Target, a DUF2383 domain-containing protein from Parapedobacter (possibly a single domain of it): MELQLSANLGVLNDLIDVNGQRIWSYQGLLAGTDDKRRDEQLNLIVEEVVIQGQRLQEELELEYVDLAQDLPVKGATSGTVLHAWDLVMSLFADERSKSIRELLGKGERAFITAYRHAGAHPALVPPVNRLIQRQARELSLFYSRYKRFYQSCRLIWRR

Starting design, a 79-residue minibinder: MYFIFFPLLSDREKEIYLEAKEEFERAVERGDGSAEALRRELEEIYERAKERLGGSNPEILNDFKQLIKMLLRRWVARR

Structure prediction before any mutation:
């Protein structure tokens, strides 16, 4: 018998974590240097990522609670989407990157890849699958809207 | 979980990051007490890494805070 409930909860938890990493990566840039805080384009994008990412997390958390419905579900973690994200990021990081914007762009592509990996999971129930597909589309549209930012080499690492 | 800015860290910063990350992971594996006890242990690892960084590199410190939150949430979920 397939452990369908546990698989769905695990994928949701993995995506909650990936969104958290995305949010914290952007927020951390503003904590790091006054030069980064003066970049108005970066500030705009950080604000939009935080708002989007928090909403995506909230949607995933609500789906998790709805699906779990007070049932005790031990081992509701997957790790497979997180491992896929880690692998993709390590491969992109081995490419020569010359700027913070370029690394952020690689991160956005990795987030989209993690969503596609998650959405391919065969045990997903339709509401979870629909949520993941919609969020993946939103991330793709966000990347397209800011593609010029991510392809620019305007910022260097402070150190 | 991969730190997106790891490739830009100095060799010393990479060493501190990887050693702290390993300590976080070992603490979670050993964790057989309460969530509060684990949180305290993870925060102690964080403070030692912060000290080794000399208060520099807030991007690493922010990543550790997120990592601690993730590890605690997953540890509780497995219990």
């Amino acid at each position: 018998m397939e452990l369908q409930l546990s698989a769905n909860l695990g994928v949701l938890n993995d995506l909650i974590d990936v969104n958290g990493q995305r949010i914290w990566s952007y927020q951390g840039l503003l904590a790091g240097t006054d030069d980064k805080r003066r970049d108005e384009q970066l500030n705009l994008i950080v604000e939009e990522v935080v708002i989007q990412g928090q909403r995506l997390q909230e949607e995933l958390e609500l789906e998790y609670v709805d699906l779990a419905q007070d049932l005790p579900v031990k081992g509701a973690t997957s790790g497979t989407v997180l491992h896929a994200w880690d692998l993709v990021m390590s491969l992109f990081a081995d490419e020569r990157s010359k700027s913070i914007r370029e690394l952020l762009g690689k991160g956005e592509r990795a987030f989209i890849t993690a969503y596609r990996h998650a959405g391919a999971h065969p045990a997903l129930v339709p509401p979870v699958n629909r949520l993941i597909q919609r969020q993946a589309r939103e991330l793709s549209l966000f990347y397209s809207r800011y593609k010029r930012f991510y392809q620019s080499c305007r910022l260097i690492w402070r150190r | 979980m991969y730190f997106i800015f790891f490739p830009l860290l100095s060799d010393r910063e990479k060493e501190i990051y990887l050693e702290a990350k390993e300590e976080f992971e070992r603490a979670v594996e050993r964790g057989d007490g309460s969530a509060e006890a684990l949180r305290r242990e993870l925060e102690e690892i964080y403070e030692r890494a912060k000290e080794r960084l000399g208060g520099s590199n807030p991007e690493i410190l922010n990543d550790f805070k997120q990592l601690i939150k993730m590890l605690l949430r997953r540890w509780v979920a497995r219990r």

The site is largely helical. The binder's N-terminal loop covers a mostly hydrophobic target surface that includes W85, M89, A93, L103, L104 and W157. Binder helix 3 runs from target A31 and G32, past G28, W24 and G20, to the acidic pair D14 and D17.

All structures and outcomes here are predicted by a model, and binding has not been measured. Each round makes one substitution in the reference, the best design so far.

## Round 1: F5Y

F5Y, in the N-terminal loop, makes the starting design less likely to bind, by the model. F5 lies against target S25, L29, I100, L104 and W157. The variant has no reliable pose, but the added hydroxyl may be costly to bury in these mostly nonpolar surroundings.

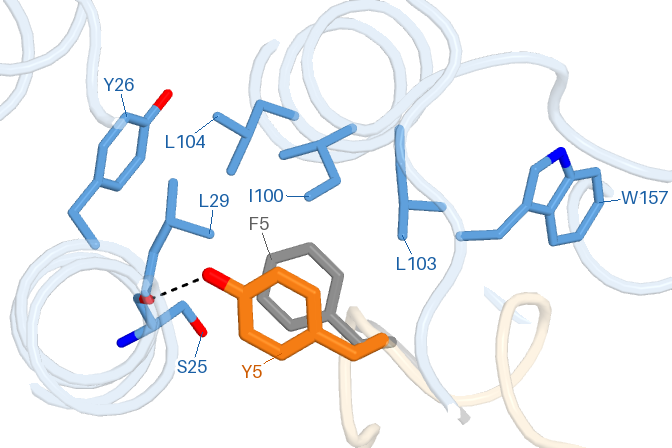
F5Y, with the old side chain in gray, the new in orange and target residues including L29, I100, L104 and W157 in blue. These views use one predicted model apiece and draw its polar contacts as dashes; the text follows the consensus of the predictions, so the two can differ.

## Round 2: L8Y

The model also rates L8Y, further along the loop, less likely to bind than the start. Leucine rests on target L103 and W157. A larger, partly polar ring may fit poorly there, although the variant's placement is too uncertain to show this.

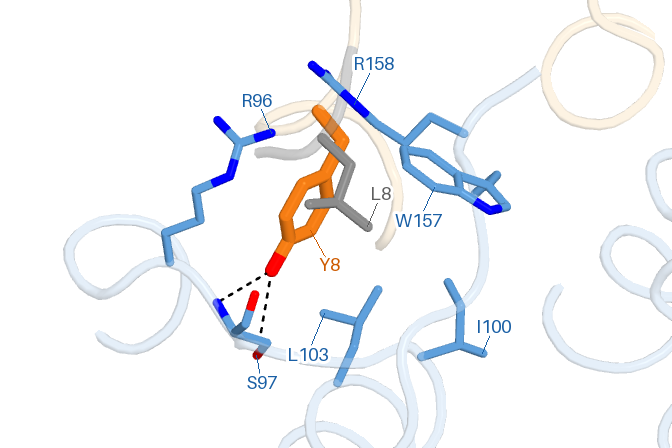
L8Y beside target I100, L103 and W157.

## Round 3: N62S

With N62S in helix 3, the predicted likelihood of binding falls. N62 contacts target W24 and G28. Serine may be too small to cover that surface, but no dependable complex is available to confirm it.

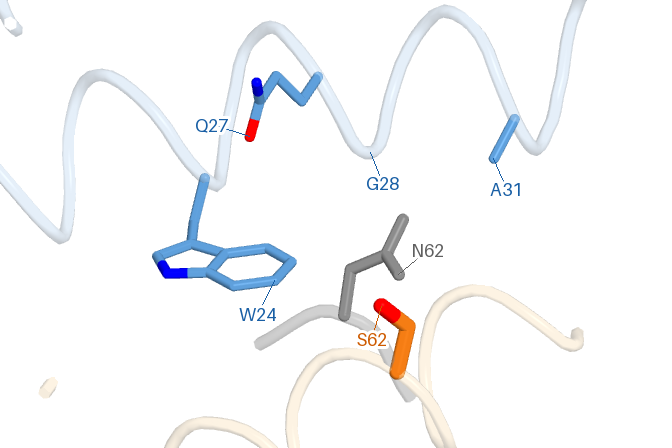
N62S with target W24, Q27, G28 and A31.

## Round 4: M1S

M1S leaves the design far less likely to bind in the model. The terminal methionine touches target Q21 and forms a backbone hydrogen bond with D86. The variant cannot be placed reliably; since serine offers the same backbone, loss of the long nonpolar side chain is the likelier cause.

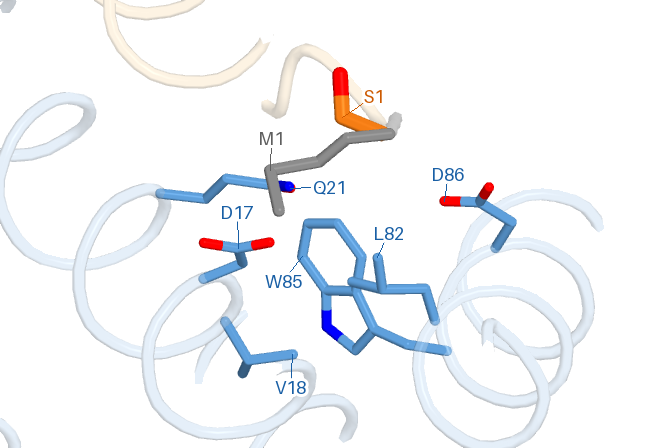
M1S near target Q21, L82, W85 and D86.

## Round 5: Q66L

Binding is predicted to be far less likely with Q66L in helix 3. Q66 lies over target G20 and W24 and hydrogen-bonds to the latter. Leucine's side chain cannot make that bond, and its branched shape may offer too little packing in return, though its pose is unresolved.

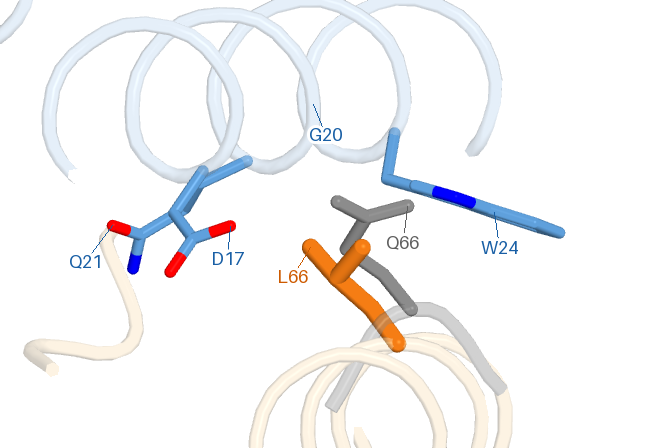
Q66L with target D17, G20, Q21 and W24.

## Round 6: Q66F

Q66F is more likely to bind, by the model, and becomes the reference. Phenylalanine also gives up the hydrogen bond, yet packs against target G20, Q21 and W24. A flat ring plausibly covers the space over glycine better than leucine does.

Elsewhere, binder M1 gains contact with target L82, binder L8 reaches target K98, and binder N62 bonds to the target W24 backbone. Binder M1 loses its bond to target D86, and binder Y2 its contact with target S90.

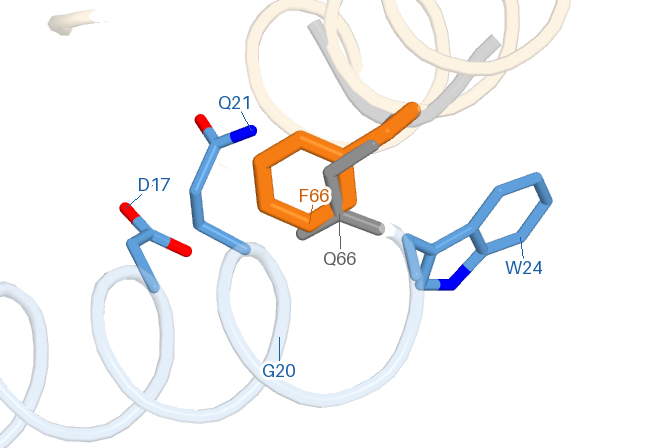
Q66F with target D17, G20, Q21 and W24.

## Round 7: N62H

Against the new reference, N62H lowers the modelled chance of binding. Histidine keeps the contacts with target W24 and G28, including the backbone bond, so local contacts do not explain the result. Its bulk may shift the binder: D63 loses its hydrogen bond to target Q21, while binder Y2 gains a backbone bond there and stops packing against target D86.

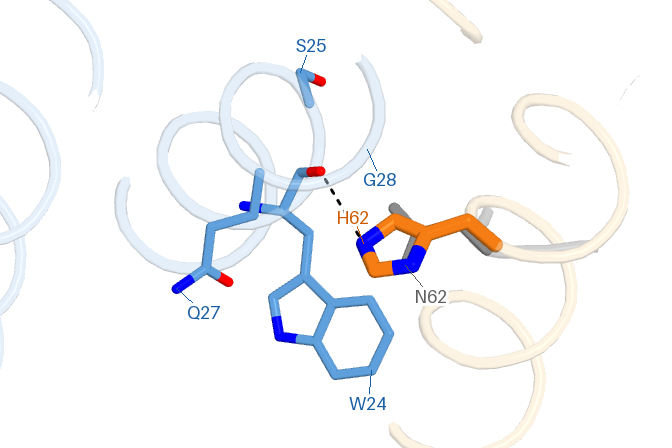
N62H beside target W24, S25, Q27 and G28.

## Round 8: N62T

N62T raises the modelled chance of binding and joins Q66F in the reference. Threonine stays against target W24 and G28 without the backbone hydrogen bond, and binder E59 now reaches target L29. Given the serine and histidine results, this position appears to suit a compact side chain with some nonpolar surface, which threonine's methyl supplies.

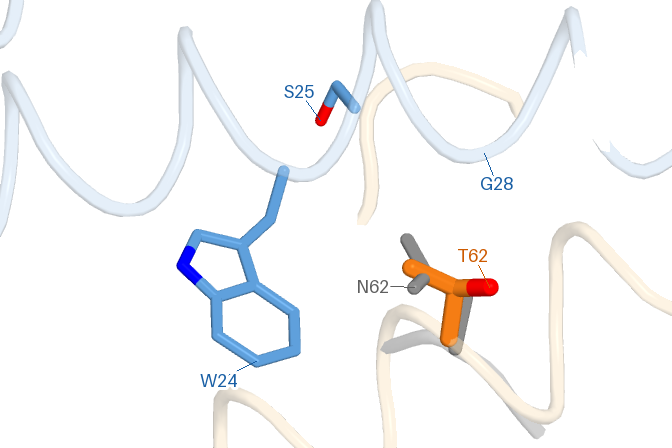
N62T beside target W24, S25 and G28.

## Round 9: M1I

The M1I variant is less likely to bind, according to the model. In the reference, methionine spans target D17, V18, Q21, L82 and W85, whereas isoleucine reaches only Q21 and L82. Binder Y2 also loses packing with target D86, and binder R74 its bond to the target S78 backbone. Length and flexibility seem to matter as well as hydrophobicity.

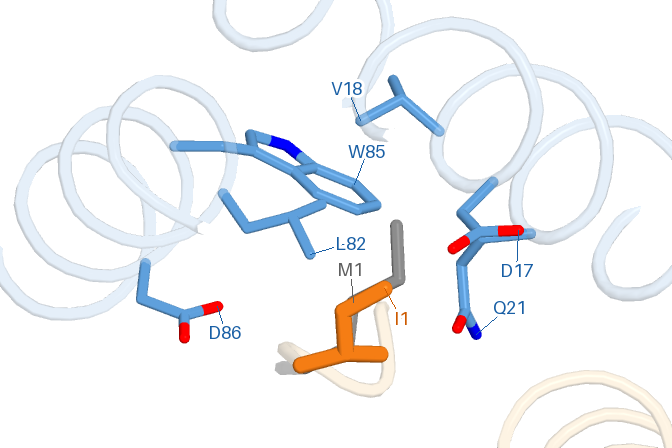
M1I among target D17, V18, Q21, L82 and W85.

## Round 10: A77L

A77L, near the end of helix 3, makes predicted binding more likely and is carried forward. The backbone hydrogen bond to target G75 persists, and leucine adds packing against target loop residues G75 and T77. This extra surface apparently outweighs the loss of a bond from binder R74 to the target N13 backbone.

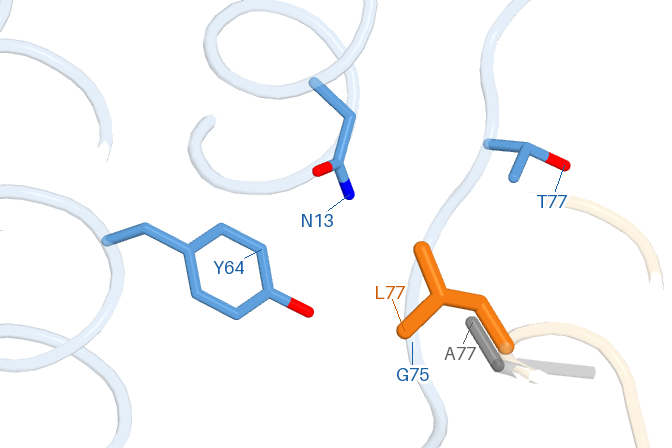
A77L with target N13, Y64, G75 and T77.

## Round 11: P7S

By the model, the loop substitution P7S is far less likely to bind than the updated reference. P7 touches only target A93, and the variant has no trustworthy pose. So small a footprint hardly explains the drop; proline may also hold the loop in shape for its hydrophobic neighbours.

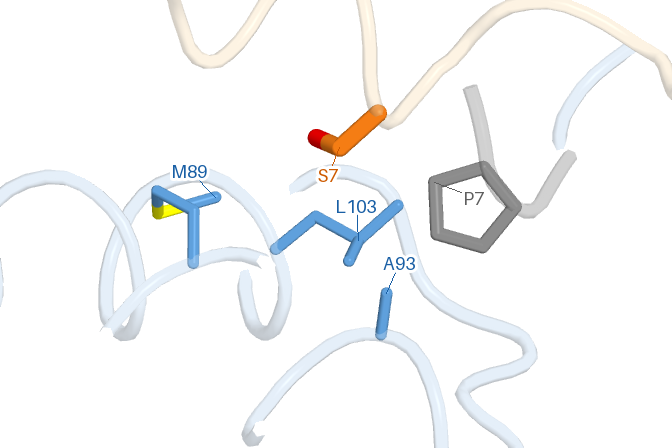
P7S overlaid on the reference pose, with target M89, A93 and L103.

## Round 12: P58M

P58M, early in helix 3, reduces the computed likelihood of binding. Proline sits against target A31 and G32, which methionine only grazes despite its length. The compact ring probably fits this shallow surface better and may help start the helix.

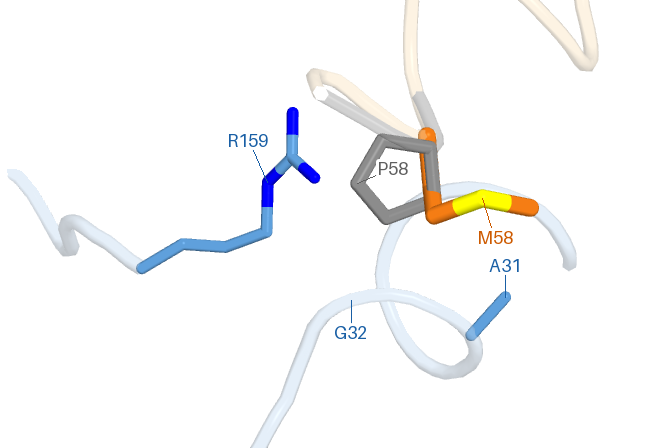
P58M near target A31, G32 and R159.

## Round 13: F66K

The model finds binding far less likely after F66K. The reference ring covers target D17, G20, Q21 and W24, while the lysine variant finds no clear placement. Lysine could in principle pair with target D17, but the result suggests that broad aromatic packing matters more here.

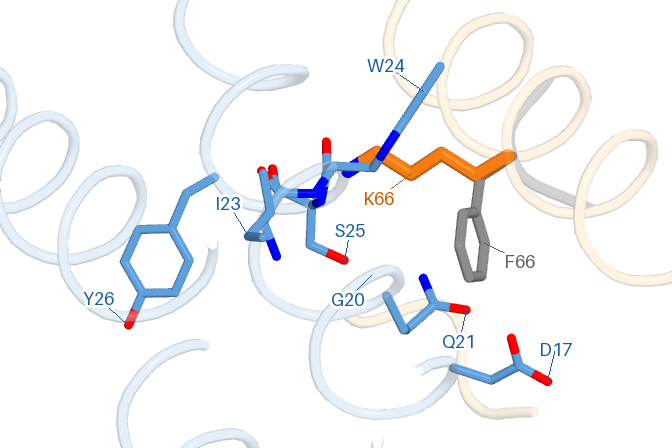
F66K overlaid on the reference pose, with target D17, G20, Q21 and W24.

## Round 14: R74N

R74N in helix 3 sharply lowers the predicted chance of binding. Arginine forms salt bridges with target D14 and D17, touches T77 and bonds to the S78 backbone. Asparagine still touches target T77 and hydrogen-bonds to N13 and D17, but neutral bonds seem a poor replacement for charge pairing. Binder F5, E59 and L77 also lose contact with target L103, L29 and T77, respectively.

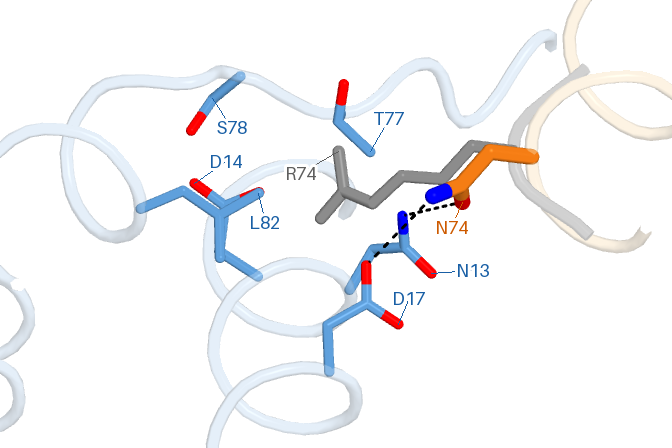
R74N with target N13, D14, D17, T77 and S78.

## Round 15: R73N

One position earlier, R73N is likewise far less likely to bind in the model. R73 hydrogen-bonds to target N13 and forms a salt bridge with D17. The shorter, uncharged asparagine holds no lasting contact, and binder L77 no longer packs against target T77.

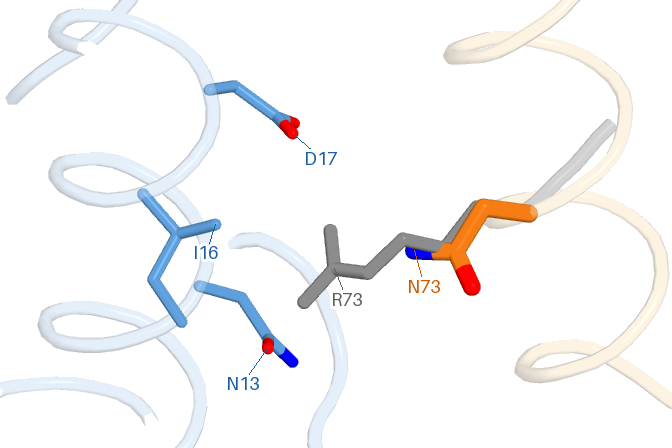
R73N near target N13, I16 and D17.

## Round 16: R73Y

Predicted binding also becomes far less likely with R73Y. Tyrosine is large and can donate a hydrogen bond, but cannot replace the salt bridge to target D17. Although its pose is uncertain, both substitutions here are consistent with a need for positive charge.

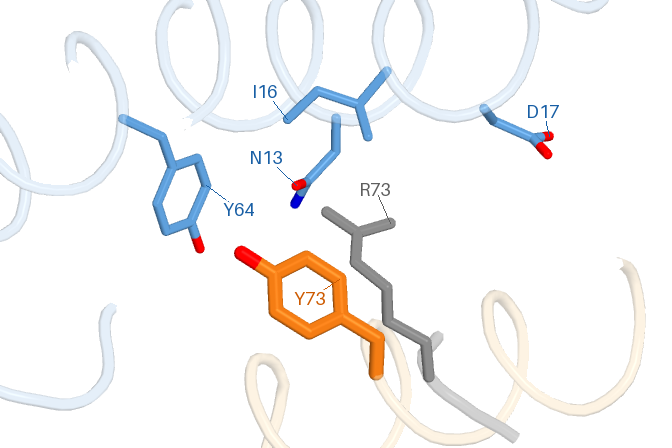
R73Y near target N13, I16, D17 and Y64.

## Round 17: M70T

M70T in helix 3 gives a design that the model considers less likely to bind. Both residues touch target D17, so that contact does not explain the difference. Binder M1 and F5 lose contact with target V18 and L103, respectively, and binder R74 loses its bond to target S78, suggesting that the shorter side chain alters how the binder sits.

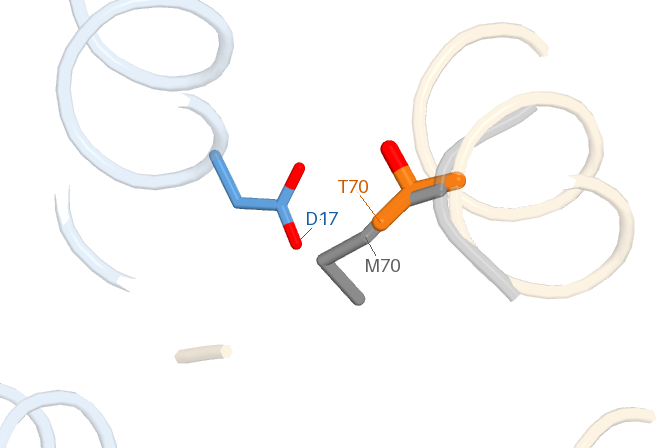
M70T beside target D17.

## Round 18: I4E

With I4E in the loop, the design is far less likely to bind, by the model. Isoleucine nestles against target W85, M89 and L103. No reliable pose emerges for the variant, plausibly because burying a carboxylate among these nonpolar residues is costly.

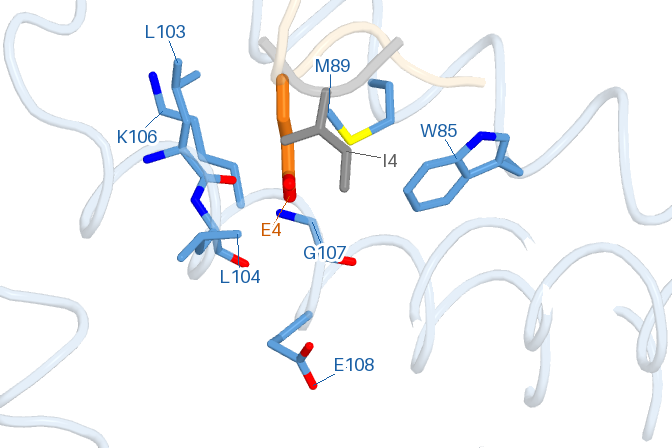
I4E overlaid on the reference pose, with target W85, M89, L103 and L104.

## Final design

The best design is the reference from round 10, carrying N62T, Q66F and A77L. By the model, it is far more likely to bind than the start, and its interface is predicted with confidence.

Final sequence: MYFIFFPLLSDREKEIYLEAKEEFERAVERGDGSAEALRRELEEIYERAKERLGGSNPEILTDFKFLIKMLLRRWVLRR

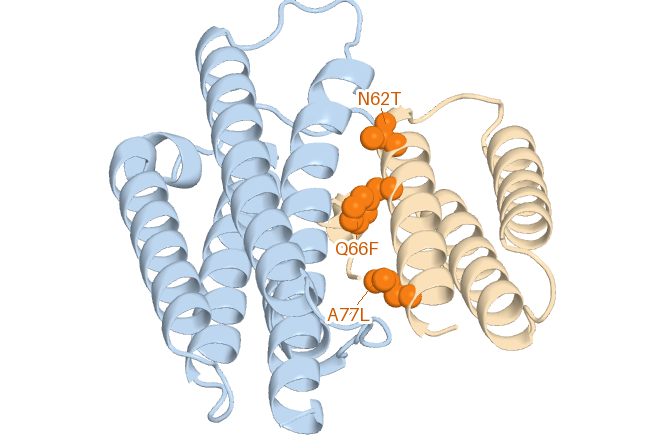
The final complex, with the target in pale blue, the binder in pale orange and side chains changed from the start as orange spheres.

## What the target favors

In the binder's N-terminal loop, the predictions favor nonpolar side chains: a long, flexible M1 near target L82 and W85, a rigid P7 on target A93, and I4, F5 and L8 across the target surface around M89, L103 and W157. Every polar or charged replacement tried in this loop fares worse, including tyrosine.

Along helix 3, they favor close shape matching: proline at 58, compact threonine at 62 and an aromatic ring at 66, the last two flanking target W24. Methionine is preferred to threonine at 70, and leucine at 77 extends packing onto the target loop. The original hydrogen bonds at 62 and 66 appear dispensable when the replacement fits; serine or histidine at 62 and leucine or lysine at 66 are disfavored.

At target D14 and D17, the predictions favor long, positively charged side chains, supplied by binder R73 and R74, and argue against exchanging their salt bridges for neutral hydrogen bonds.